# Nanobody mutants against a pentapeptide repeat protein

The target is a pentapeptide repeat protein from Pseudanabaena.

Target sequence: MDAKEFLQVYRAGRKVFSNIDLVGADLQAIDLHKIDFSHALMSKANFANSKLCRANLTGADLSYSNLNSADLHRANLRYANLKGADLRNADLRGADLRGANLSWANMQDALFEGAQMTNVNFYNAKK

Starting nanobody (VHH) binder, numbered sequentially along the chain: EVQLVESGGGLVQAGGSLRLFCAASGFTVDDYMMAWLRQAPGKRREWVATIIFESVIMYADSVKDRFTISRDNAKNTVSLQMNSLKPEDTAIYFCARAEQGGYYDREETFDYWGQGTQVTVSS

In silico complex, binder last:
């Protein structure tokens, strides 16, 4: 499903997109709060400036995605793959990151207050 | 040359407090994952606390709510405030830096170590 088709279905009221393939999709500056993206394939997707607060991103593949300035406040990111993701200026306050892979991620100016970080991998993560 | 020098250890009564300092040279503490680990006599070195960035701080369950890790970027130091000390906190305390990072609570993550400072808590 491409980004255009996804947006049409999402705006029509669908909120559950478990296991969706949105690899490389341009989804910047979109309000996706509380969306269910559990186990979604979203490597290299562009979520810059998007609202993903309280989204379910459990087990999602967000490797090499652009999350610059994304609102991930209180998002569920348990076991998410964020390898190489651009998280500069992202808001991760209160997010559940337990078991997430943040290797090679750029976390400069990201906010983490209250985030749950047990078993997170920070290999070559940047600030 | 990367150097880490711990200080502030000593003998303290149970229930007391100590503050440890780790003076770093050859790098900026704010740029790296920094940790305190400890080794009691005859035991393996165990993780105590890790600081990454200004606000990413993790503690071992055994020290949570009693110990506070912090850093002073102007002095290029990492500190460990230890309150409500118990005899089981008796150990040599090491400051450590991860070269590339990894899991924040594993000894093998850390590549550079200080000499250690002894903390002895008497009952």
């Amino acid at each position: 499903m491409d980004a255009k088709e996804f947006l049409q279905v999402y705006r029509a009221g669908r909120k559950v997109f478990s296991n969706i393939d949105l690899v490389g999709a341009d989804l910047q500056a979109i309000d996706l709060h509380k969306i269910d993206f559990s186990h979604a394939l979203m490597s290299k997707a562009n979520f810059a400036n998007s609202k993903l607060c309280r989204a379910n991103l459990t087990g999602a593949d967000l490797s090499y995605s652009n999350l610059n300035s994304a609102d991930l406040h209180r998002a569920n990111l348990r076991y998410a793959n964020l390898k190489g993701a651009d998280l500069r200026n992202a808001d991760l306050r209160g997010a559940d990151l337990r078991g997430a892979n943040l290797s090679w991620a750029n976390m400069q100016d990201a906010l983490f207050e209250g985030a749950q970080m047990t078993n997170v991998n920070f290999y070559n993560a940047k600030k | 040359e990367v150097q880490l020098v711990e200080s502030g250890g000593g003998l303290v009564q149970a229930g007391g407090s100590l503050r440890l300092f780790c003076a770093a040279s050859g790098f900026t503490v704010d740029d790296y994952m920094m940790a305190w680990l400890r080794q009691a006599p005859g035991k393996r070195r165990e993780w105590v606390a890790t600081i990454i960035f200004e606000s990413v701080i993790m503690y071992a369950d055994s020290v949570k709510d009693r110990f506070t890790i912090s850093r002073d970027n102007a002095k290029n130091t990492v500190s460990l405030q230890m309150n409500s000390l118990k005899p089981e906190d008796t150990a040599i305390y090491f400051c450590a830096r991860a070269e590339q990072g990894g899991y924040y609570d594993r000894e093998e993550t850390f590549d550079y170590w200080g000499q250690g400072t002894q903390v002895t808590v008497s009952s």

All structures and binding effects here are predicted by computation, and none is measured.

## G102F

Binder Gly102, in CDR3, makes a backbone-to-backbone hydrogen bond with target Phe122. The binder with G102F is a weaker predicted hit than the running best, which is the starting design.

The mutant cannot be placed reliably on the target, so its contacts are unknown. Backbone pairing brings the chains close together and may leave no room for a phenyl ring.

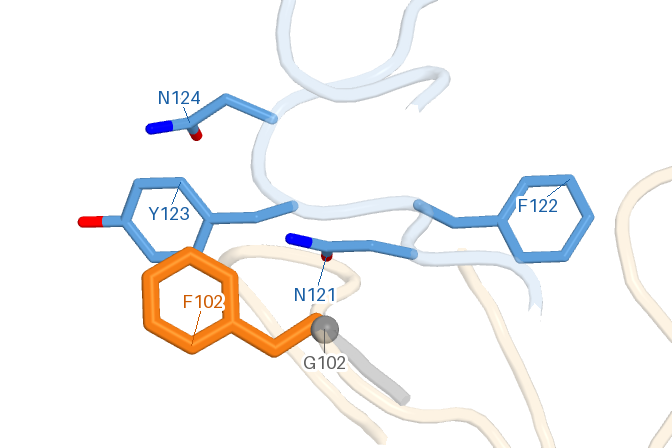
Binder G102F, overlaid on the earlier pose near target Asn121, Phe122, Tyr123 and Asn124, with the old residue gray, the new side chain orange and target residues blue. Here and below, any dashes link polar atoms that lie close in one sampled model; the text goes by what most predictions agree on, which may be fewer bonds.

## G102Y

Tyrosine replaces the same binder glycine, the backbone partner of target Phe122. The model suggests that G102Y leaves affinity for the target lower than before.

No dependable binding geometry emerges. Tyrosine offers a hydroxyl for hydrogen bonding, but it is at least as bulky as phenylalanine and probably meets the same obstacle.

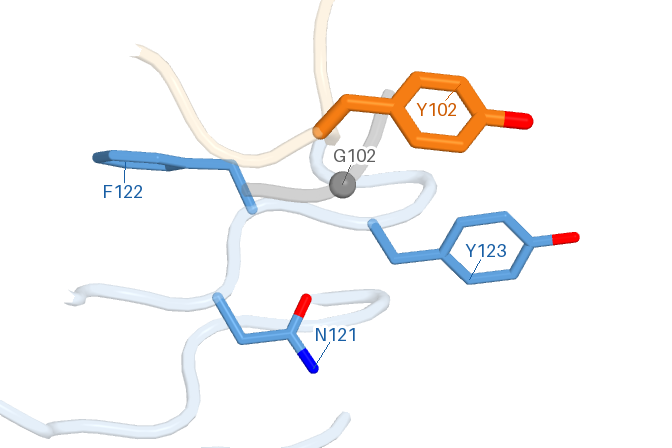
Binder G102Y beside target Asn121, Phe122 and Tyr123.

## G101E

Binder Gly101, also in CDR3, only grazes target Phe122 and Tyr123. With G101E on the binder, predicted affinity decreases relative to the running best.

The complex is too uncertain to read contacts from. Glycine allows backbone angles that other residues resist, so glutamate may distort the loop even at a position with little direct contact.

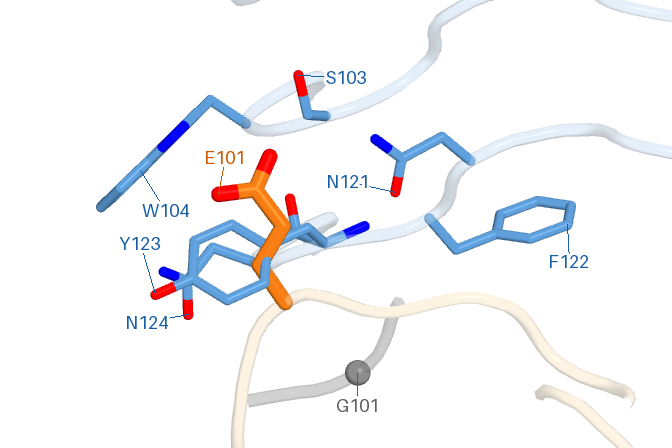
Binder G101E, overlaid on the earlier pose near target Ser103, Trp104 and Asn121 through Asn124.

## M58Y/G102H

Binder Met58, in CDR2, rests against target Met117, while binder Gly102 pairs with the backbone of target Phe122. Introduce M58Y/G102H and what you get is a predicted decline in binding.

Neither new side chain can be located with confidence. Histidine fits the pattern of rings faring poorly at position 102, but its effect cannot be separated from that of M58Y.

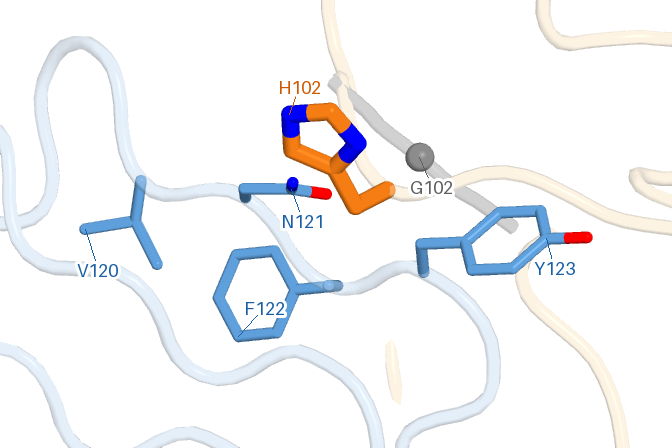
Binder G102H, overlaid on the earlier pose near target Val120, Asn121, Phe122 and Tyr123.

## Y104F

Binder Tyr104, in CDR3, hydrogen-bonds to the backbone of target Met117 and lies against target Phe122. In summary, Y104F moves predicted binding in neither direction to speak of, and the starting design remains the running best.

Phe104 gives up the hydrogen bond and makes nonpolar contact with target Met117 and Phe122. The hydroxyl therefore seems dispensable, which suggests that this position contributes mainly through packing.

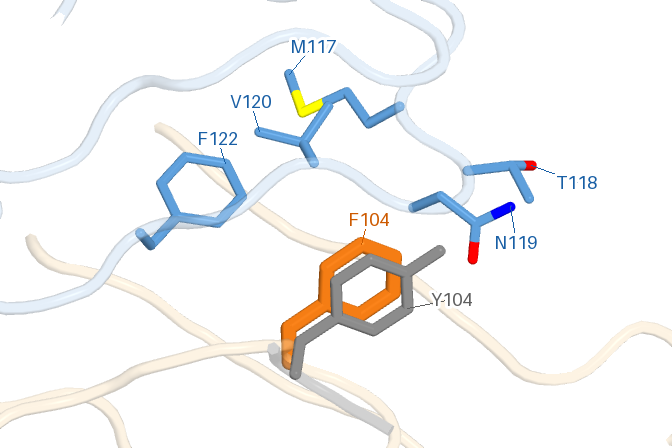
Binder Y104F with target Met117, Thr118, Asn119, Val120 and Phe122.

## G101N

Asparagine replaces binder Gly101, which sits at the edge of contact with target Phe122 and Tyr123. The G101N binder is computed to be a weaker hit than the running best.

Its placement on the target is unresolved. Asparagine is neutral and shorter than glutamate, so charge alone is unlikely to explain both results. A need for glycine's small size or flexibility would fit both.

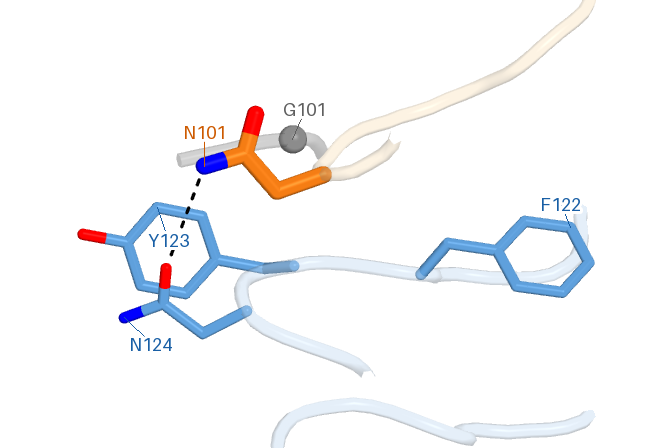
Binder G101N beside target Phe122, Tyr123 and Asn124.

## F53N

Binder Phe53, in CDR2, lays its ring against target Met107, Lys126 and Lys127. The model suggests that F53N leaves affinity higher than before, and this mutant becomes the running best.

Asn53 only brushes target Met107 and Lys127. Elsewhere, binder Ile52 gains contact with target Lys127 and binder Ser55 gains a hydrogen bond to the backbone of target Phe112, while binder Asp30 loses its salt bridge to target Lys127. Removing the ring may let the rest of CDR2 settle closer, so the benefit probably comes through the neighbours.

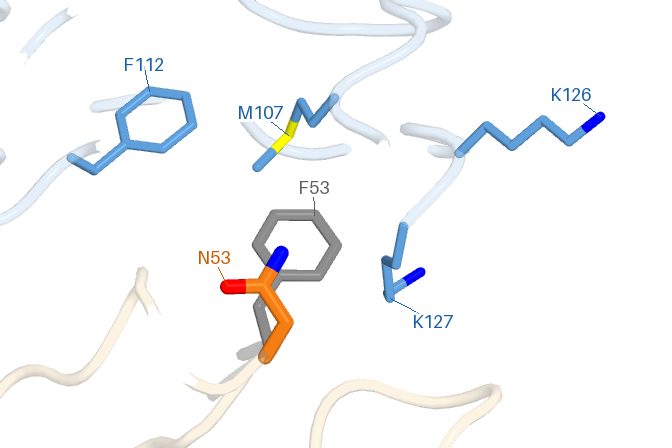
Binder F53N with target Met107, Phe112, Lys126 and Lys127.

## Y104T/D105E

In the running best, binder Tyr104 touches target Met117 and Phe122 and hydrogen-bonds to the Met117 backbone. Binder Asp105 has no persistent partner on the target. With Y104T/D105E, modelled affinity increases relative to the running best, and both mutations are carried forward.

Thr104 keeps only the contact with target Phe122. Glu105 reaches target Thr118 and hydrogen-bonds to the backbone of target Asn119. Binder Ser55 also gains a bond to the backbone of target Ala110, and binder Met58 meets target Phe122. Glutamate's extra methylene plausibly supplies reach that aspartate lacks, although neither mutation is tested alone.

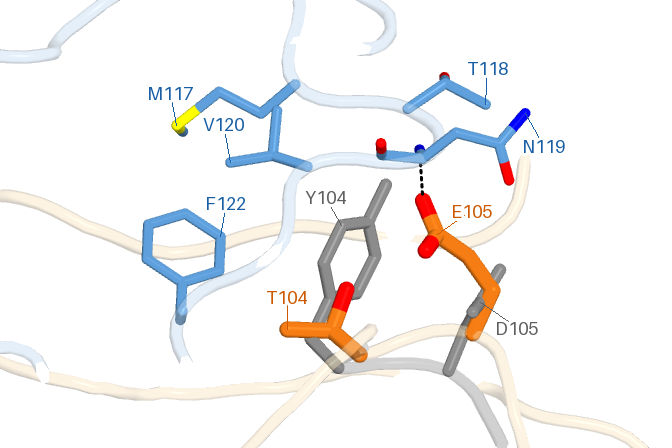
Binder Y104T/D105E with target Met117, Thr118, Asn119, Val120 and Phe122.

## E105Q

Binder Glu105 lies against target Thr118 and bonds to the backbone of target Asn119. For E105Q, the direction of predicted binding is steeply downward.

The mutant has no trustworthy bound arrangement. Glutamine keeps the length but exchanges the carboxylate for a neutral amide, so reach alone appears insufficient. The charge, or the carboxylate's strength as a hydrogen-bond acceptor, probably matters too.

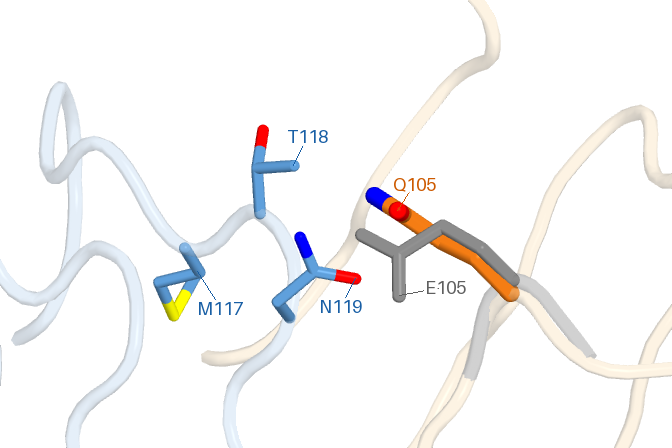
Binder E105Q beside target Met117, Thr118 and Asn119.

## S55K

Binder Ser55, in CDR2, hydrogen-bonds to target Glu113 and to the backbone of target Ala110 and Phe112. Introducing S55K brings a decline in modelled binding.

Lys55 makes none of these bonds and merely skims target Ala110, Leu111 and Phe112. Despite the nearby acidic residue, no salt bridge appears. Lysine is probably too long for a site where a short hydroxyl can tuck against the backbone.

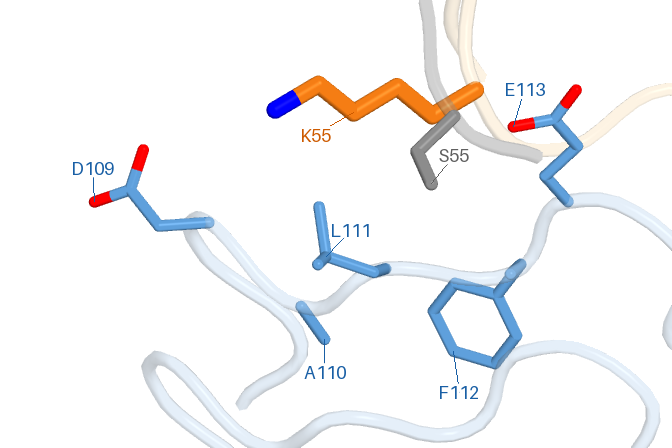
Binder S55K with target Asp109, Ala110, Leu111, Phe112 and Glu113.

## S55D/Q100D

Binder Ser55 bonds to target Ala110, Phe112 and Glu113. Binder Gln100, in CDR3, leans on and hydrogen-bonds to target Tyr123, and pairs backbones with target Asn124. The binder with S55D/Q100D is a far weaker predicted hit than the running best.

Asp55 touches target Phe112 and keeps the bond to its backbone, but loses those to Ala110 and Glu113. Asp100 retains the packing and backbone pairing without the bond to target Tyr123. Binder Met58 also leaves target Phe122. Asp55 cannot donate a hydrogen bond as a hydroxyl does and may repel target Glu113, while Asp100 may be too short. Either could account for the loss.

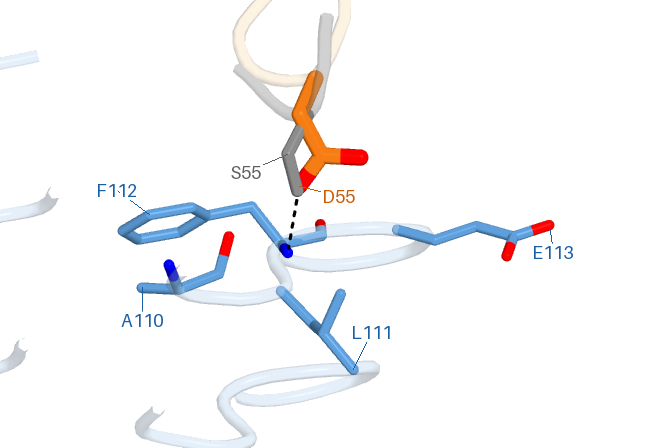
Binder S55D with target Ala110, Leu111, Phe112 and Glu113.

## T104L

Binder Thr104 contacts only target Phe122. The model suggests that T104L leaves affinity much higher than before, making this the running best.

Leu104 sits against both target Met117 and Phe122. Binder Ile52 gains contact with target Met107, binder Met58 with target Thr118, and binder Arg106 hydrogen-bonds to target Asn119. Binder Met33 and Met58 both lose touch with target Phe122. Leucine likely covers this hydrophobic patch better than the short, polar threonine. Tyrosine and phenylalanine also span the patch, but neither is compared directly with leucine.

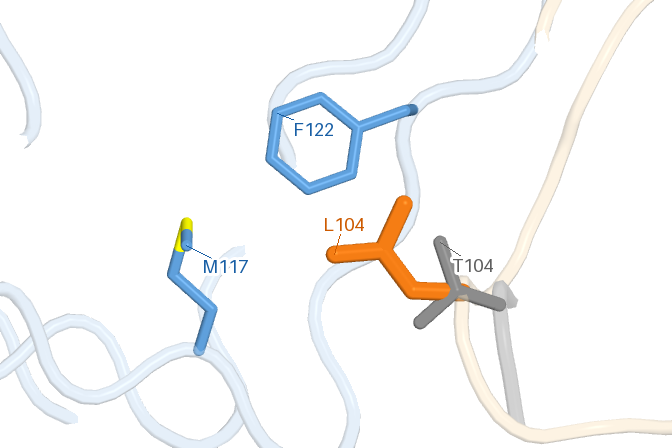
Binder T104L beside target Met117 and Phe122.

## V56F

Binder Val56, in CDR2, nestles among target Phe112, Met117 and Phe122. With V56F on the binder, computed affinity falls sharply relative to the running best.

Phe56 keeps those partners and adds target Met107. However, binder Ile52 loses its own contact with Met107, and binder Ser55 loses its bond to the backbone of target Phe112. The ring seems to overfill a space that valine already fits, displacing its neighbours.

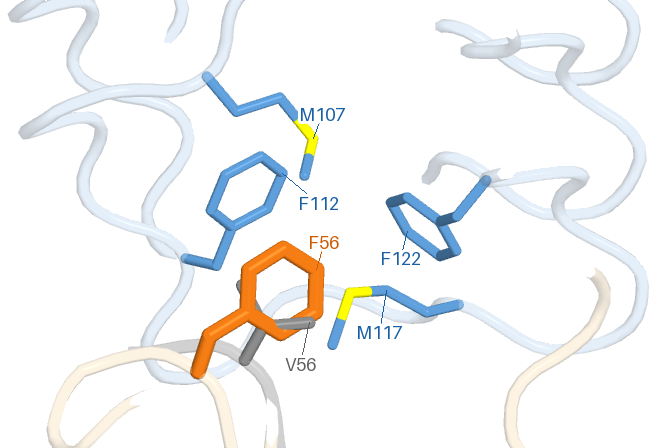
Binder V56F with target Met107, Phe112, Met117 and Phe122.

## E105K

This mutation reverses the charge of binder Glu105, which touches target Thr118 and bonds to the backbone of target Asn119. Introduce E105K and the prediction is a large decline in binding.

No reliable complex is obtained. Lysine's ammonium group cannot accept a hydrogen bond from a backbone NH. Together with E105Q, this points to a preference for a carboxylate here.

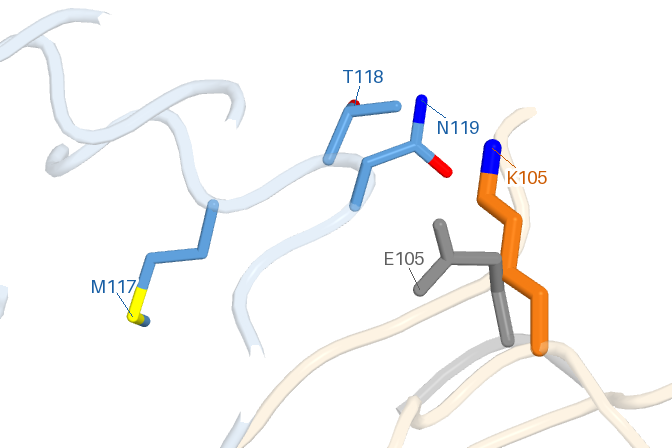
Binder E105K beside target Met117, Thr118 and Asn119.

## G101A

In the running best, binder Gly101 makes only glancing contact with target Tyr123. In summary, G101A sends predicted binding a long way downward.

Ala101 presses against target Phe122, but binder Gln100 loses its backbone pairing with target Asn124, and binder Ile52 loses target Met107. Even a methyl group appears enough to shift the loop. As with glutamate and asparagine, the likely cost is the loss of a close fit that glycine permits.

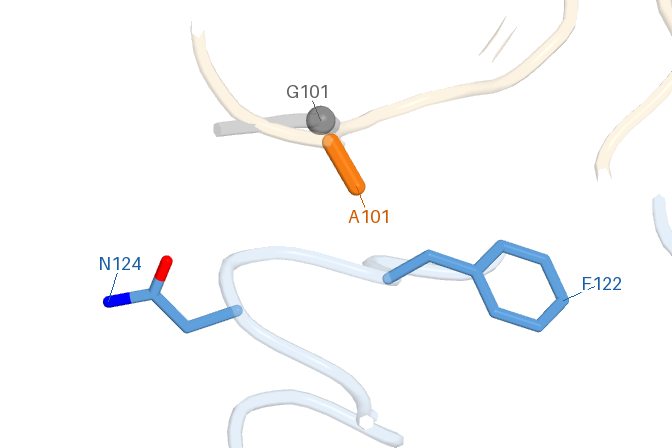
Binder G101A beside target Phe122 and Asn124.

## N53Q/R106N

Binder Asn53 lightly touches target Lys127, and binder Arg106, in CDR3, hydrogen-bonds to target Asn119. The binder with N53Q/R106N is modelled as a much weaker hit than the running best.

Gln53 bonds to the backbone of target Met107 and Ala110 and rests on target Lys127. Asn106 has no lasting target contact, and binder Ser55 loses its bond to target Glu113. The cost may come from removing arginine, from glutamine disturbing Ser55, or from both. The added hydrogen bonds do not establish that Gln53 is helpful.

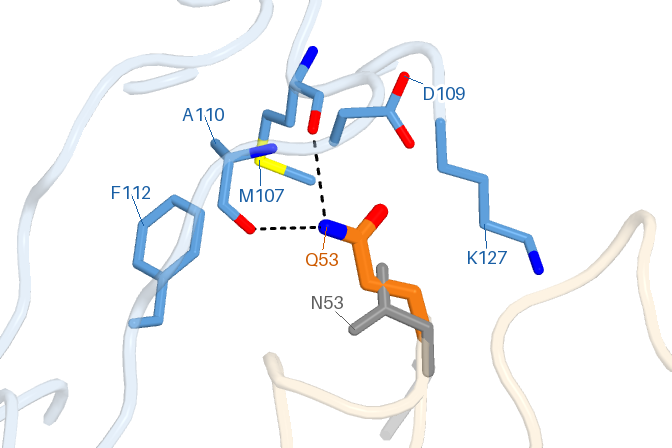
Binder N53Q with target Met107, Asp109, Ala110, Phe112 and Lys127.

## S55H/G102Q

Binder Ser55 hydrogen-bonds to target Ala110, Phe112 and Glu113, and binder Gly102 pairs with the backbone of target Phe122. With S55H/G102Q, expected affinity is greatly decreased relative to the running best.

The model settles on no clear binding mode. Both mutations enlarge small residues that lie against the target backbone. Crowding would agree with the single mutants at both sites, though each mutation's share is unknown.

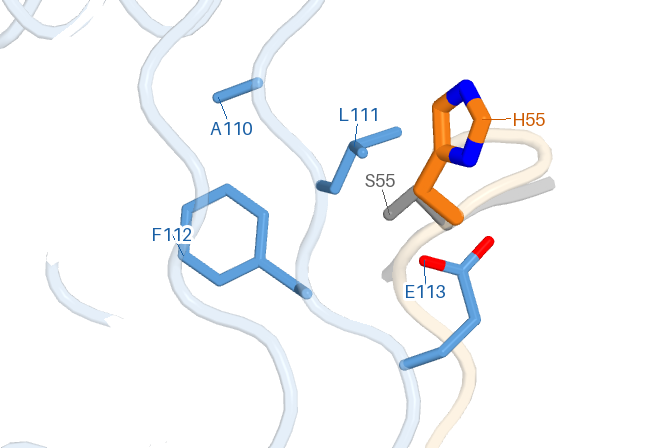
Binder S55H, overlaid on the earlier pose near target Ala110, Leu111, Phe112 and Glu113.

## S55D/E105P

Binder Ser55 bonds to target Ala110, Phe112 and Glu113, while binder Glu105 engages target Thr118 and Asn119. Introduce S55D/E105P and what you get is a steep decline in predicted binding.

The pose is too doubtful to assign contacts. Aspartate removes the hydroxyl at position 55, and proline removes the carboxylate at 105 while constraining the CDR3 backbone. Either is a plausible cause, and S55D is never tested alone.

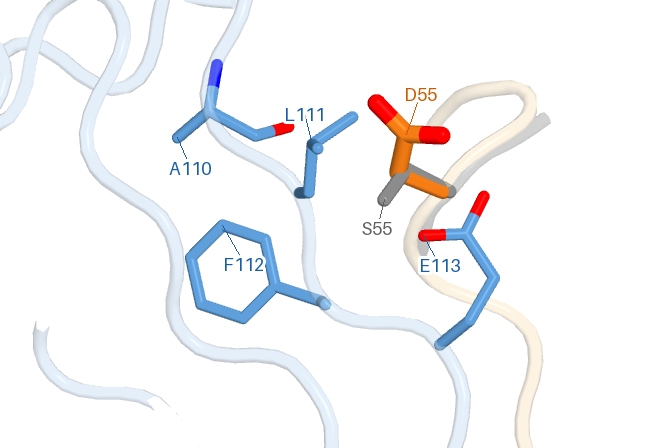
Binder S55D, overlaid on the earlier pose near target Ala110, Leu111, Phe112 and Glu113.

## The overall best: F53N/Y104L/D105E

The best design carries F53N, D105E and leucine at position 104, reached by way of threonine. It is predicted to bind far better than the starting design, and its interface is modelled with confidence.

Final sequence: EVQLVESGGGLVQAGGSLRLFCAASGFTVDDYMMAWLRQAPGKRREWVATIINESVIMYADSVKDRFTISRDNAKNTVSLQMNSLKPEDTAIYFCARAEQGGYLEREETFDYWGQGTQVTVSS

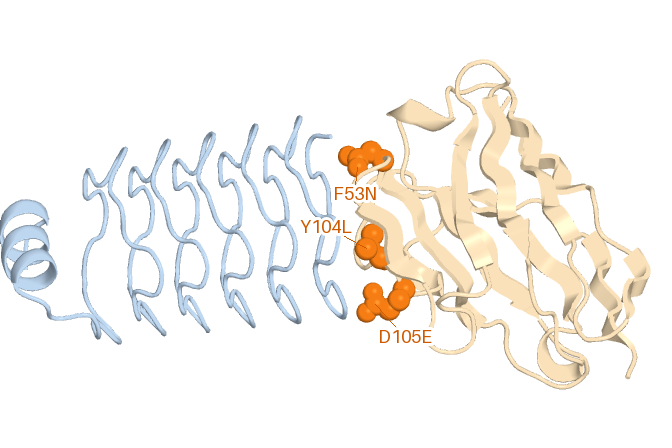
The whole final complex, with the target pale blue, the binder pale orange and the side chains changed by F53N/Y104L/D105E as orange spheres.

## What this target wants from a binder

The predictions favor well-fitted hydrophobic side chains over the loop patch formed by target Met107, Phe112, Met117 and Phe122. Binder Ile52, Val56, Met58 and Leu104 cover it. Size matters in both directions: leucine is much preferred to threonine at 104, while valine is much preferred to phenylalanine at 56.

They also favor a CDR3 that runs close along target Asn119 to Asn124. Binder Gln100 and Gly102 pair with the target backbone, and binder Tyr103, which is never varied, lies across target Asn119, Val120 and Asn121. Glycine is preferred to every replacement tried at binder positions 101 and 102.

Around this core, the favored polar residues have particular lengths and chemistries. Binder position 55 suits serine's short hydroxyl, which bonds to target Ala110, Phe112 and Glu113. Position 105 suits glutamate, which reaches the backbone of target Asn119. Binder Arg106 also bonds to that residue, though its contribution is not isolated. At binder position 53, asparagine is preferred to phenylalanine despite touching less.

The predictions argue against side chains at binder positions 101 and 102, a long residue at 55, an aromatic ring at 56, and neutralizing or reversing the charge at 105. They also disfavor mutants that gain a local contact while breaking a neighbour's hydrogen bond to the target.